The target is a deazaflavin-dependent nitroreductase family protein from Actinomycetes.

Target sequence: MPSTRQALPRWLRPANRLIRLLTRLGLRLGTVHVLTVPGRRSGVPRPTPVSPLTVDGHRYVIAGLPDGDWARNVRAAGRGELAYGREKQAVTLTEVTDDRLRERVLRAFPREVPHGVPMFVRLGLVTGPDPDEFAAAASRVAAFRITAS

Starting minibinder sequence: SDEEYISKLTYEELVELLEFASGGAFALDPKNPEKDMRILRNFIRRLEYRVSQTGDKDMKEALRLLKMILKRMEEQAAQ

This is the structural model for those sequences.
């Protein structure tokens, strides 16, 4: 019963490594940030590349695997460090539980984060960048609001 | 290893990798591989210059990964 649509893209590991190297060099490419959150069991810092998007003046990050390790760590910690190049900011992460808000955020995703669309296609959540498809997928993802701590 | 992951990717997957990793900054289009490879070659050249000036270890490693990606793009586009 496990579906390949729930598997992460096979290009993700080299992409993540490249992002981490470029971020350590202080290069700021597009909207890619690195969010570091402690592992919920180990406490070990877990860096994950993210592209925050802004909707109605608020910033969000999306987990395409709502019950994956990253999303679970975020729920447990509620806090993290957001790096953009050499700039680091302590942040609070609050899960979006309002269905209408999550749909509105997801509808904006393909316009705001077009480079993130292929991840969602590879996960089987959408077939392309159609905002209506993204909104319809909102029940199958997790969204977290970012605020400065 | 990075080589194992990269060597299996299709041209479209390599574009997805680079767009994800660049946060969309390269604005690549898999329907235009000559343009995509030119953009990446230009970025590699700029990074090579920075490496020659600094010797930065992380920059050398990023350059190694980008060159592997470019080589695979060239192989895939030639098919």
């Amino acid at each position: 019963m496990p579906s390949t649509r729930q598997a992460l893209p096979r290009w993700l590991r080299p992409a993540n490594r490249l992002i981490r190297l470029l971020t350590r060099l202080g290069l700021r490419l597009g909207t890619v940030h690195v969010l570091t959150v402690p592992g919920r069991r180990s406490g070990v810092p877990r860096p994950t590349p993210v592209s925050p998007l802004t909707v109605d003046g608020h910033r969000y990050v999306i987990a395409g695997l709502p019950d994956g390790d990253w999303a679970r760590n975020v729920r447990a910690a509620g806090r993290g460090e957001l790096a953009y190049g050499r700039e680091k900011q302590a942040v609070t992460l609050t899960e979006v539980t309002d269905d209408r808000l999550r749909e509105r955020v997801l509808r904006a995703f393909p316009r705001e984060v077009p480079h993130g669309v292929p991840m969602f296609v590879r996960l089987g959540l959408v077939t392309g960048p159609d905002p209506d498809e993204f909104a319809a997928a909102a029940s199958r993802v997790a969204a977290f609001r970012i605020t400065a701590s | 290893s990075d080589e194992e992951y990269i060597s299996k990717l299709t041209y479209e997957e390599l574009v997805e990798l680079l767009e994800f990793a660049s946060g969309g900054a390269f604005a690549l289009d898999p329907k235009n591989p000559e343009k995509d490879m030119r953009i990446l070659r230009n970025f590699i050249r700029r990074l090579e210059y920075r490496v020659s000036q600094t010797g930065d270890k992380d920059m050398k490693e990023a350059l190694r990964l980008l060159k592997m990606i470019l080589k695979r793009m060239e192989e895939q586009a030639a098919q």

All structures and binding outcomes here are computed predictions, not laboratory measurements.

The first candidate makes the binder mutations Phe20Trp, Ser22Tyr and Glu61Tyr, and its predicted binding is weaker than that of the starting sequence, which remains the working design. Phe20 nestles among the target's Trp11, Leu12, Ala15, Ile19 and Met119. The larger tryptophan hydrogen-bonds to target Asn16 but leaves Ala15 and Ile19, suggesting a poorer fit. Tyr22 gains contact with target Leu29, while Tyr61 gives up a salt bridge to target Arg17.

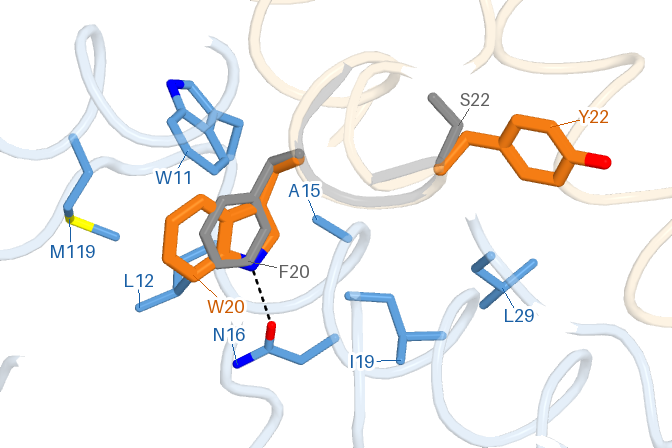
Phe20Trp and Ser22Tyr, with old side chains in gray, new ones in orange, and target residues including Trp11, Asn16 and Leu29 in blue. Each close-up shows one of several predicted models, with close polar atoms joined by dashes; the discussion ignores those that don't recur across predictions.

Next comes Ala21Ile with Ala25Trp and Asp58Val, whose modelled binding falls below the working design's. Ile21 reaches only what alanine already touches: target Ala15, Leu18 and Ile19. Trp25 loses alanine's contact with target Leu29, and Val58 cannot keep the salt bridge to target Arg24. Extra hydrophobic surface need not produce extra packing.

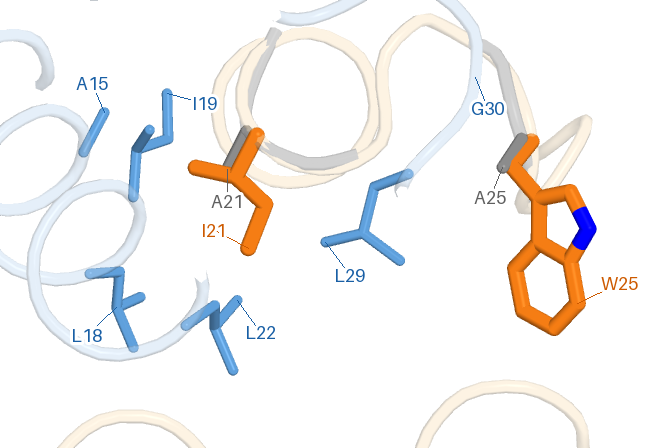
Ala21Ile and Ala25Trp beside target Ala15, Leu18, Ile19 and Leu29.

Assessed against the target, the Phe20Tyr and Gly23Leu candidate is predicted to bind far less strongly. It has no reliable placement, so its contacts cannot be read. In the working design, the backbone of the loop residue Gly23 hydrogen-bonds to target His115. Leucine may crowd that loop, and tyrosine brings a hydroxyl into Phe20's nonpolar surroundings.

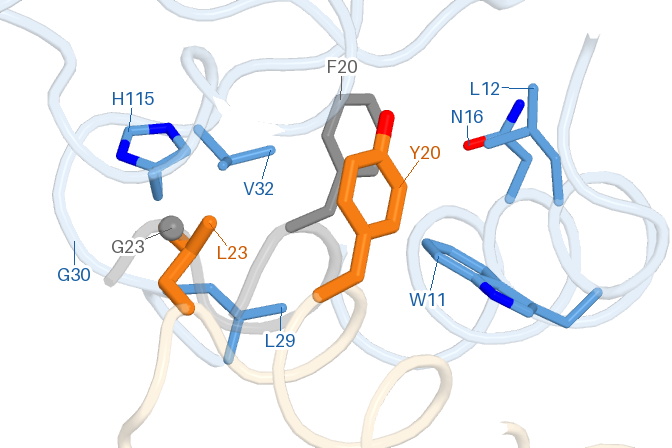
Phe20Tyr and Gly23Leu with target Trp11, Leu12, Leu29 and His115.

Now take Glu13Arg, Phe20Tyr and Leu66Phe. The prediction is sharply reduced binding. The charge reversal at binder position 13 replaces a salt bridge to target Arg10 with a like charge near target Arg122. Tyr20 loses target Trp11 and Met119, and the binder's Lys8 and Glu16 lose hydrogen bonds to the target. Phe66 newly reaches target Leu22, apparently too little to compensate.

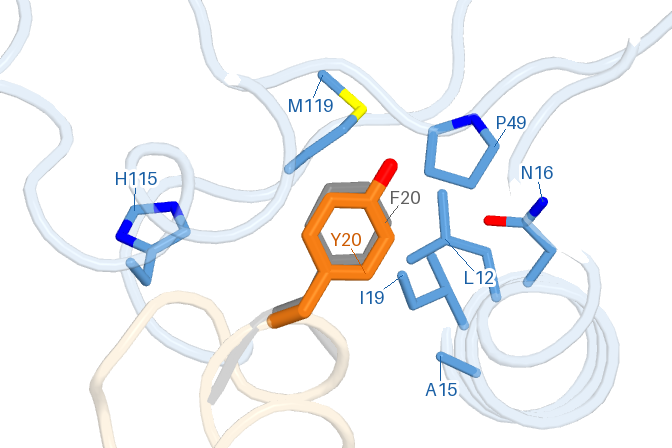
Phe20Tyr among target Leu12, Ala15, Ile19 and Met119.

With Leu17Val and Asp56Ser, the candidate is expected to bind worse. The binder's Leu17 rests against target Trp11, Pro14 and Ala15, and the shorter valine misses Pro14. Binder position 56 only grazes target Leu25 either way, making valine the likelier cause, despite contacts gained elsewhere.

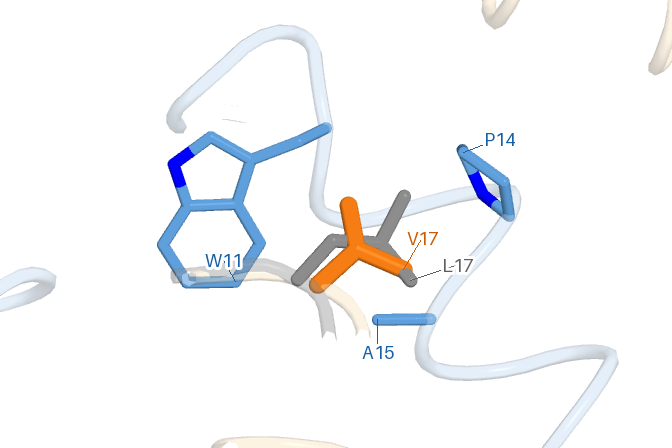
Leu17Val beside target Trp11, Pro14 and Ala15.

In the Asp2Tyr, Ala21Glu and Gly23Val candidate, predicted binding is much weaker. No dependable complex emerges, so the old contacts are the only guide. Tyrosine removes the charge that pairs with target Arg17, glutamate puts a charge where alanine faces hydrophobic residues, and valine restricts a flexible loop. Any of these could contribute.

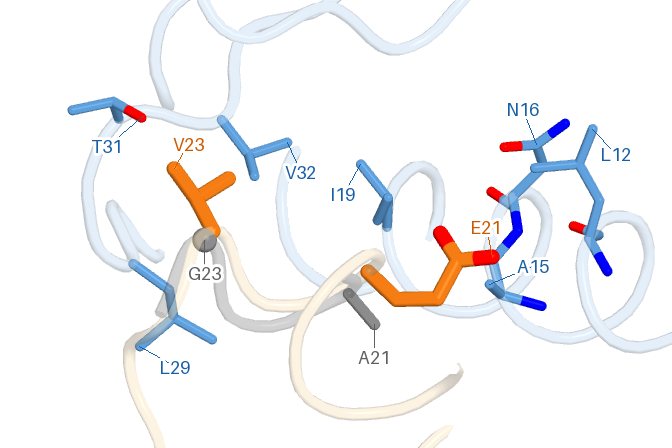
Ala21Glu and Gly23Val, overlaid on the earlier design's pose, near target Ala15, Ile19, Leu29 and Thr31.

The next candidate pairs Lys8Gln with Phe20Gly, and its computed binding is far below the working design's. Its position on the target is also uncertain. The binder's Lys8 makes a backbone hydrogen bond with target Arg10, which glutamine could plausibly keep. Suspicion therefore falls on Gly20, which removes a well-packed ring and tends to destabilize helices.

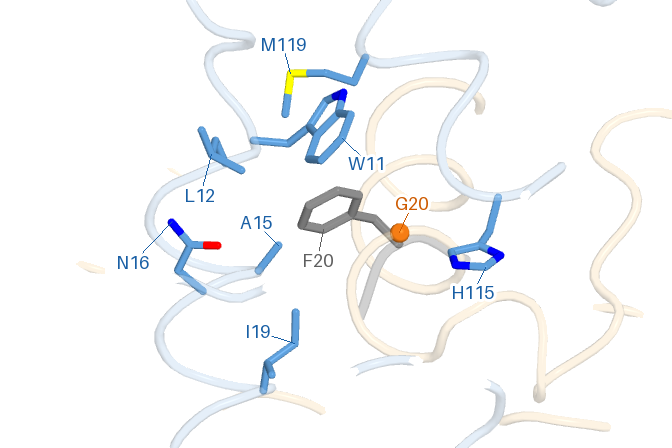
Phe20Gly, overlaid on the earlier design's pose, with target Trp11, Leu12, Ile19 and Met119.

When Tyr5Phe, Glu13Asp and Ser22Gly are assessed together, the candidate is predicted to bind less strongly. Phe5 loses tyrosine's hydrogen bond to target Arg13 and its contact with target Pro14. Asp13 forms salt bridges with target Arg10 and Arg122 but no longer packs against Arg10, and Gly22 stays peripheral. The binder also gains contacts from Gly23 to target Thr31 and from Phe43 to target Leu29, so the contacts give no clear explanation.

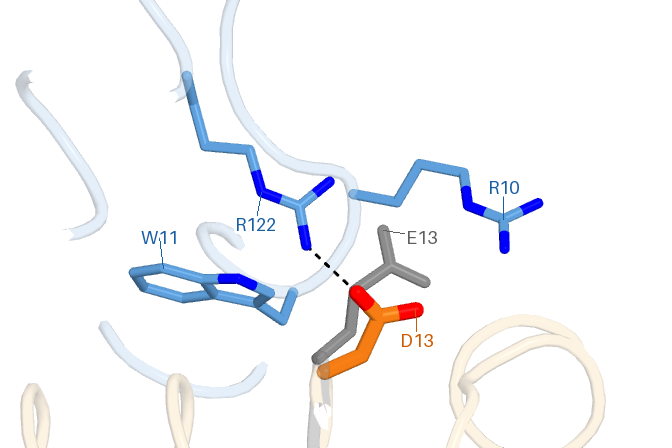
Glu13Asp with target Arg10, Trp11 and Arg122.

Consider Tyr5Asp with Glu19Ala. The prediction is enhanced binding, and this becomes the working design. Asp5 replaces the hydrogen bond to target Arg13 with a salt bridge and keeps target Pro14, so an acid appears to suit this spot. Ala19, like the glutamate before it, only brushes target His115. Nearby, the binder's Ser22 and Gly23 form backbone hydrogen bonds with target Gly30 and Thr31, and its Phe43 meets target Leu29. Neither mutation can be credited alone.

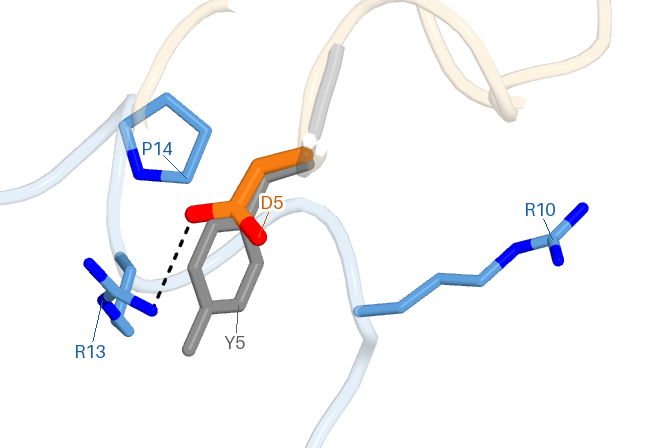
Tyr5Asp beside target Arg10, Arg13 and Pro14.

Add Leu47Glu and Leu65Arg, and the candidate is expected to bind much worse than the new working design. Leu65 lies against target Arg17 and Leu18. Arginine shifts to target Leu21 and brings a positive charge near Arg17, which probably repels it. Glu47 loses a glancing contact with target Leu27, and the binder's Phe43 comes away from target Leu29.

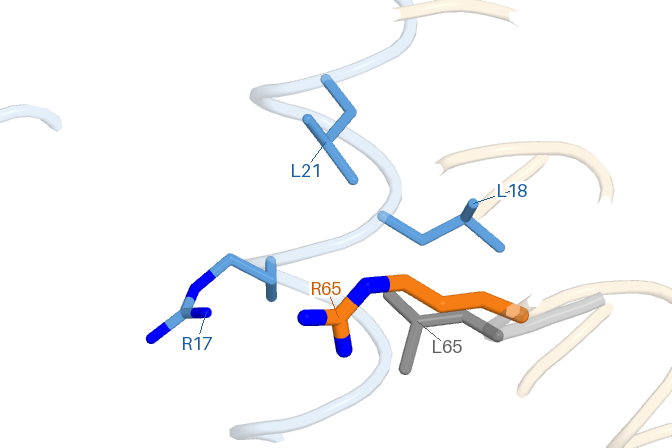
Leu65Arg with target Arg17, Leu18 and Leu21.

In the Glu16Met, Gly23Asn and Asp56Val candidate, modelled binding is far weaker. No trustworthy arrangement is found. The binder's Glu16 normally hydrogen-bonds to target Trp11 and pairs with target Arg122, roles that methionine cannot fill. Asn23 may also disturb the backbone pairing with target Thr31, whereas binder position 56 has little contact to lose.

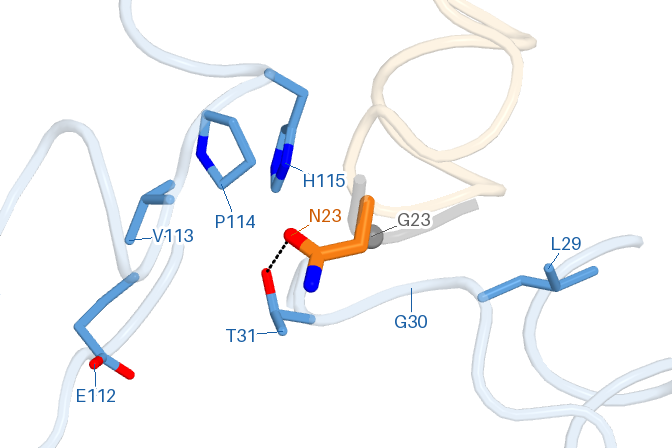
Gly23Asn near target Leu29, Gly30, Thr31 and His115.

Ile6Tyr with Leu17Phe gives a candidate whose predicted binding falls far short of the working design's. Both rings keep the old target partners: Pro14 for Tyr6, and Trp11, Pro14 and Ala15 for Phe17. However, the binder's Ala21 loses target Ala15 and Leu18, and its Glu13 stops packing against target Arg10. The added bulk may prop the helices apart.

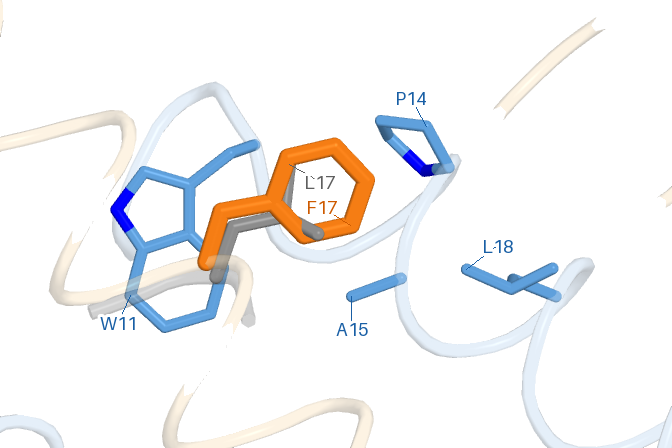
Leu17Phe among target Trp11, Pro14, Ala15 and Leu18.

On assessment, the Phe20Ala and Leu47Ser candidate is computed to bind much less strongly. Of the target patch that phenylalanine covers, Ala20 retains only Trp11, and neighboring contacts loosen too. Ser47 gives up just a light touch on target Leu27, so the missing ring is the more plausible cause.

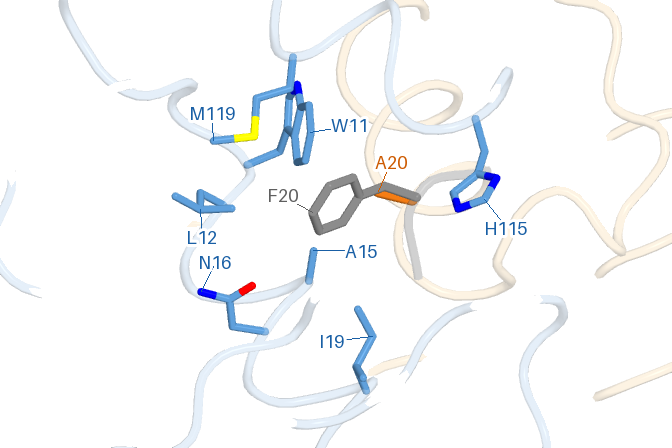
Phe20Ala with target Trp11, Leu12, Ala15, Ile19 and Met119.

Turn to Leu17Phe, Gly23Ser and Ile69Glu. The prediction is greatly reduced binding. The binder cannot be placed with confidence, leaving only inference. Phe17 may again be too bulky, Ser23 may alter the loop beside target Thr31, and Glu69 introduces a charge where isoleucine skims target Leu18.

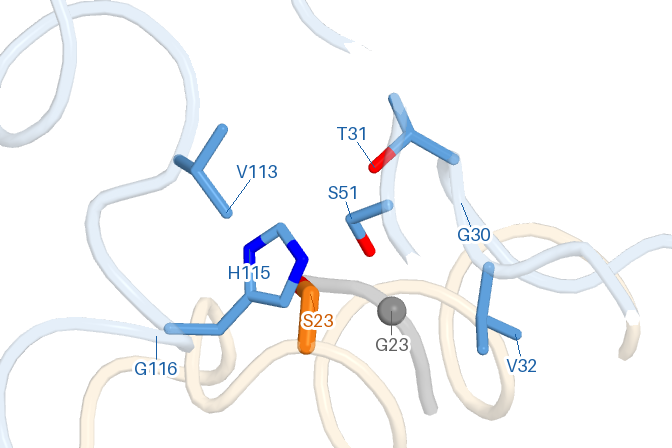
Gly23Ser, overlaid on the earlier design's pose, near target Gly30, Thr31, Val32 and His115.

As for Arg46Lys with Leu47Ile, this candidate is expected to bind better, and both mutations join the working design. The contacts do not explain the gain. Binder position 46 has no lasting target partner before or after, and position 47 still only grazes target Leu27. The hydrogen bond from binder Ser22 to target Gly30 even disappears, suggesting that it is dispensable.

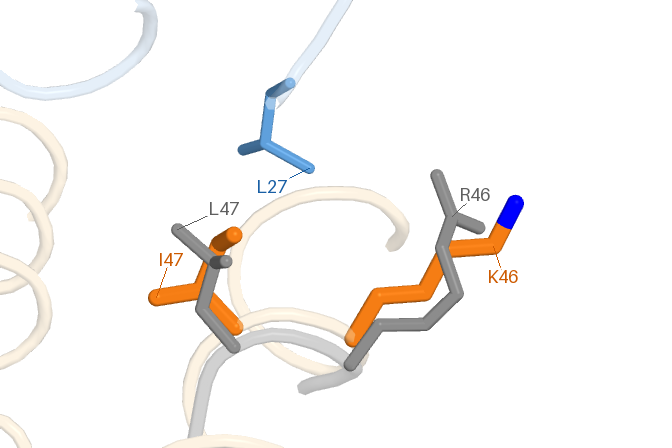
Leu47Ile and Arg46Lys with target Leu27.

In the Asp2Val, Asp56Asn and Met59Ala candidate, predicted binding is stronger than in the working design, and the mutations are kept. Val2 trades a salt bridge with target Arg17 for packing against target Arg13 and Pro14. The neutral Asn56 settles onto target Leu25, which the smaller Ala59 still touches, and the binder's Arg50 now reaches target Leu27. Less charge and bulk may permit a closer fit around these leucines, though no mutation is tested alone.

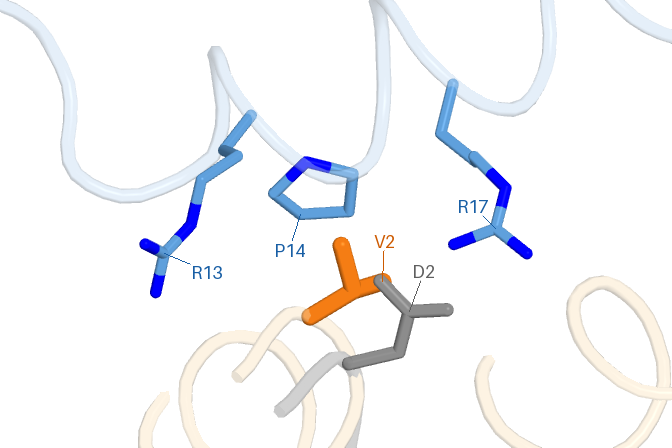
Asp2Val beside target Arg13, Pro14 and Arg17.

This candidate is the best overall, with a confidently modelled interface and far better predicted binding than the start. It carries Asp2Val, Tyr5Asp, Glu19Ala, Arg46Lys, Leu47Ile, Asp56Asn and Met59Ala.

Final sequence: SVEEDISKLTYEELVELLAFASGGAFALDPKNPEKDMRILRNFIRKIEYRVSQTGNKDAKEALRLLKMILKRMEEQAAQ

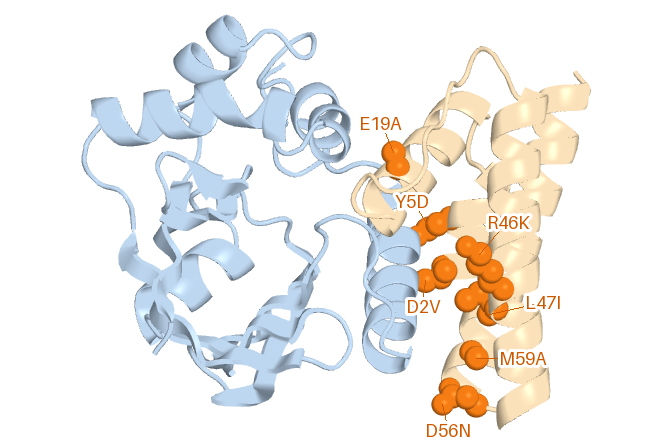
The whole final complex, with the target in pale blue, the binder in pale orange and side chains that differ from the start as orange spheres.

The predictions favor a binder with a closely fitted hydrophobic face along the target helix running from Trp11 to Leu25. On the binder, Phe20 and Leu17 form its center beside a small Ala21, and Val2, Ile6, Ala59, Ala62, Leu65 and Leu66 extend it. Glycine appears to suit binder position 23, where the backbone pairs with target Thr31.

Around that face, the predictions favor acids opposite the target's arginines: binder Asp5 with Arg13, Glu13 with Arg10, Glu16 with Arg122, Asp58 with Arg24 and Glu61 with Arg17. Binder position 2 is an exception, since its salt bridge can be given up.

They disfavor new positive charges at binder positions 13 and 65, and charges or oversized side chains at the hydrophobic center. Every candidate that replaces the binder's Leu17, Phe20, Ala21 or Gly23 is predicted to bind worse, although each also carries other mutations, so the case for keeping these residues rests on the recurring pattern.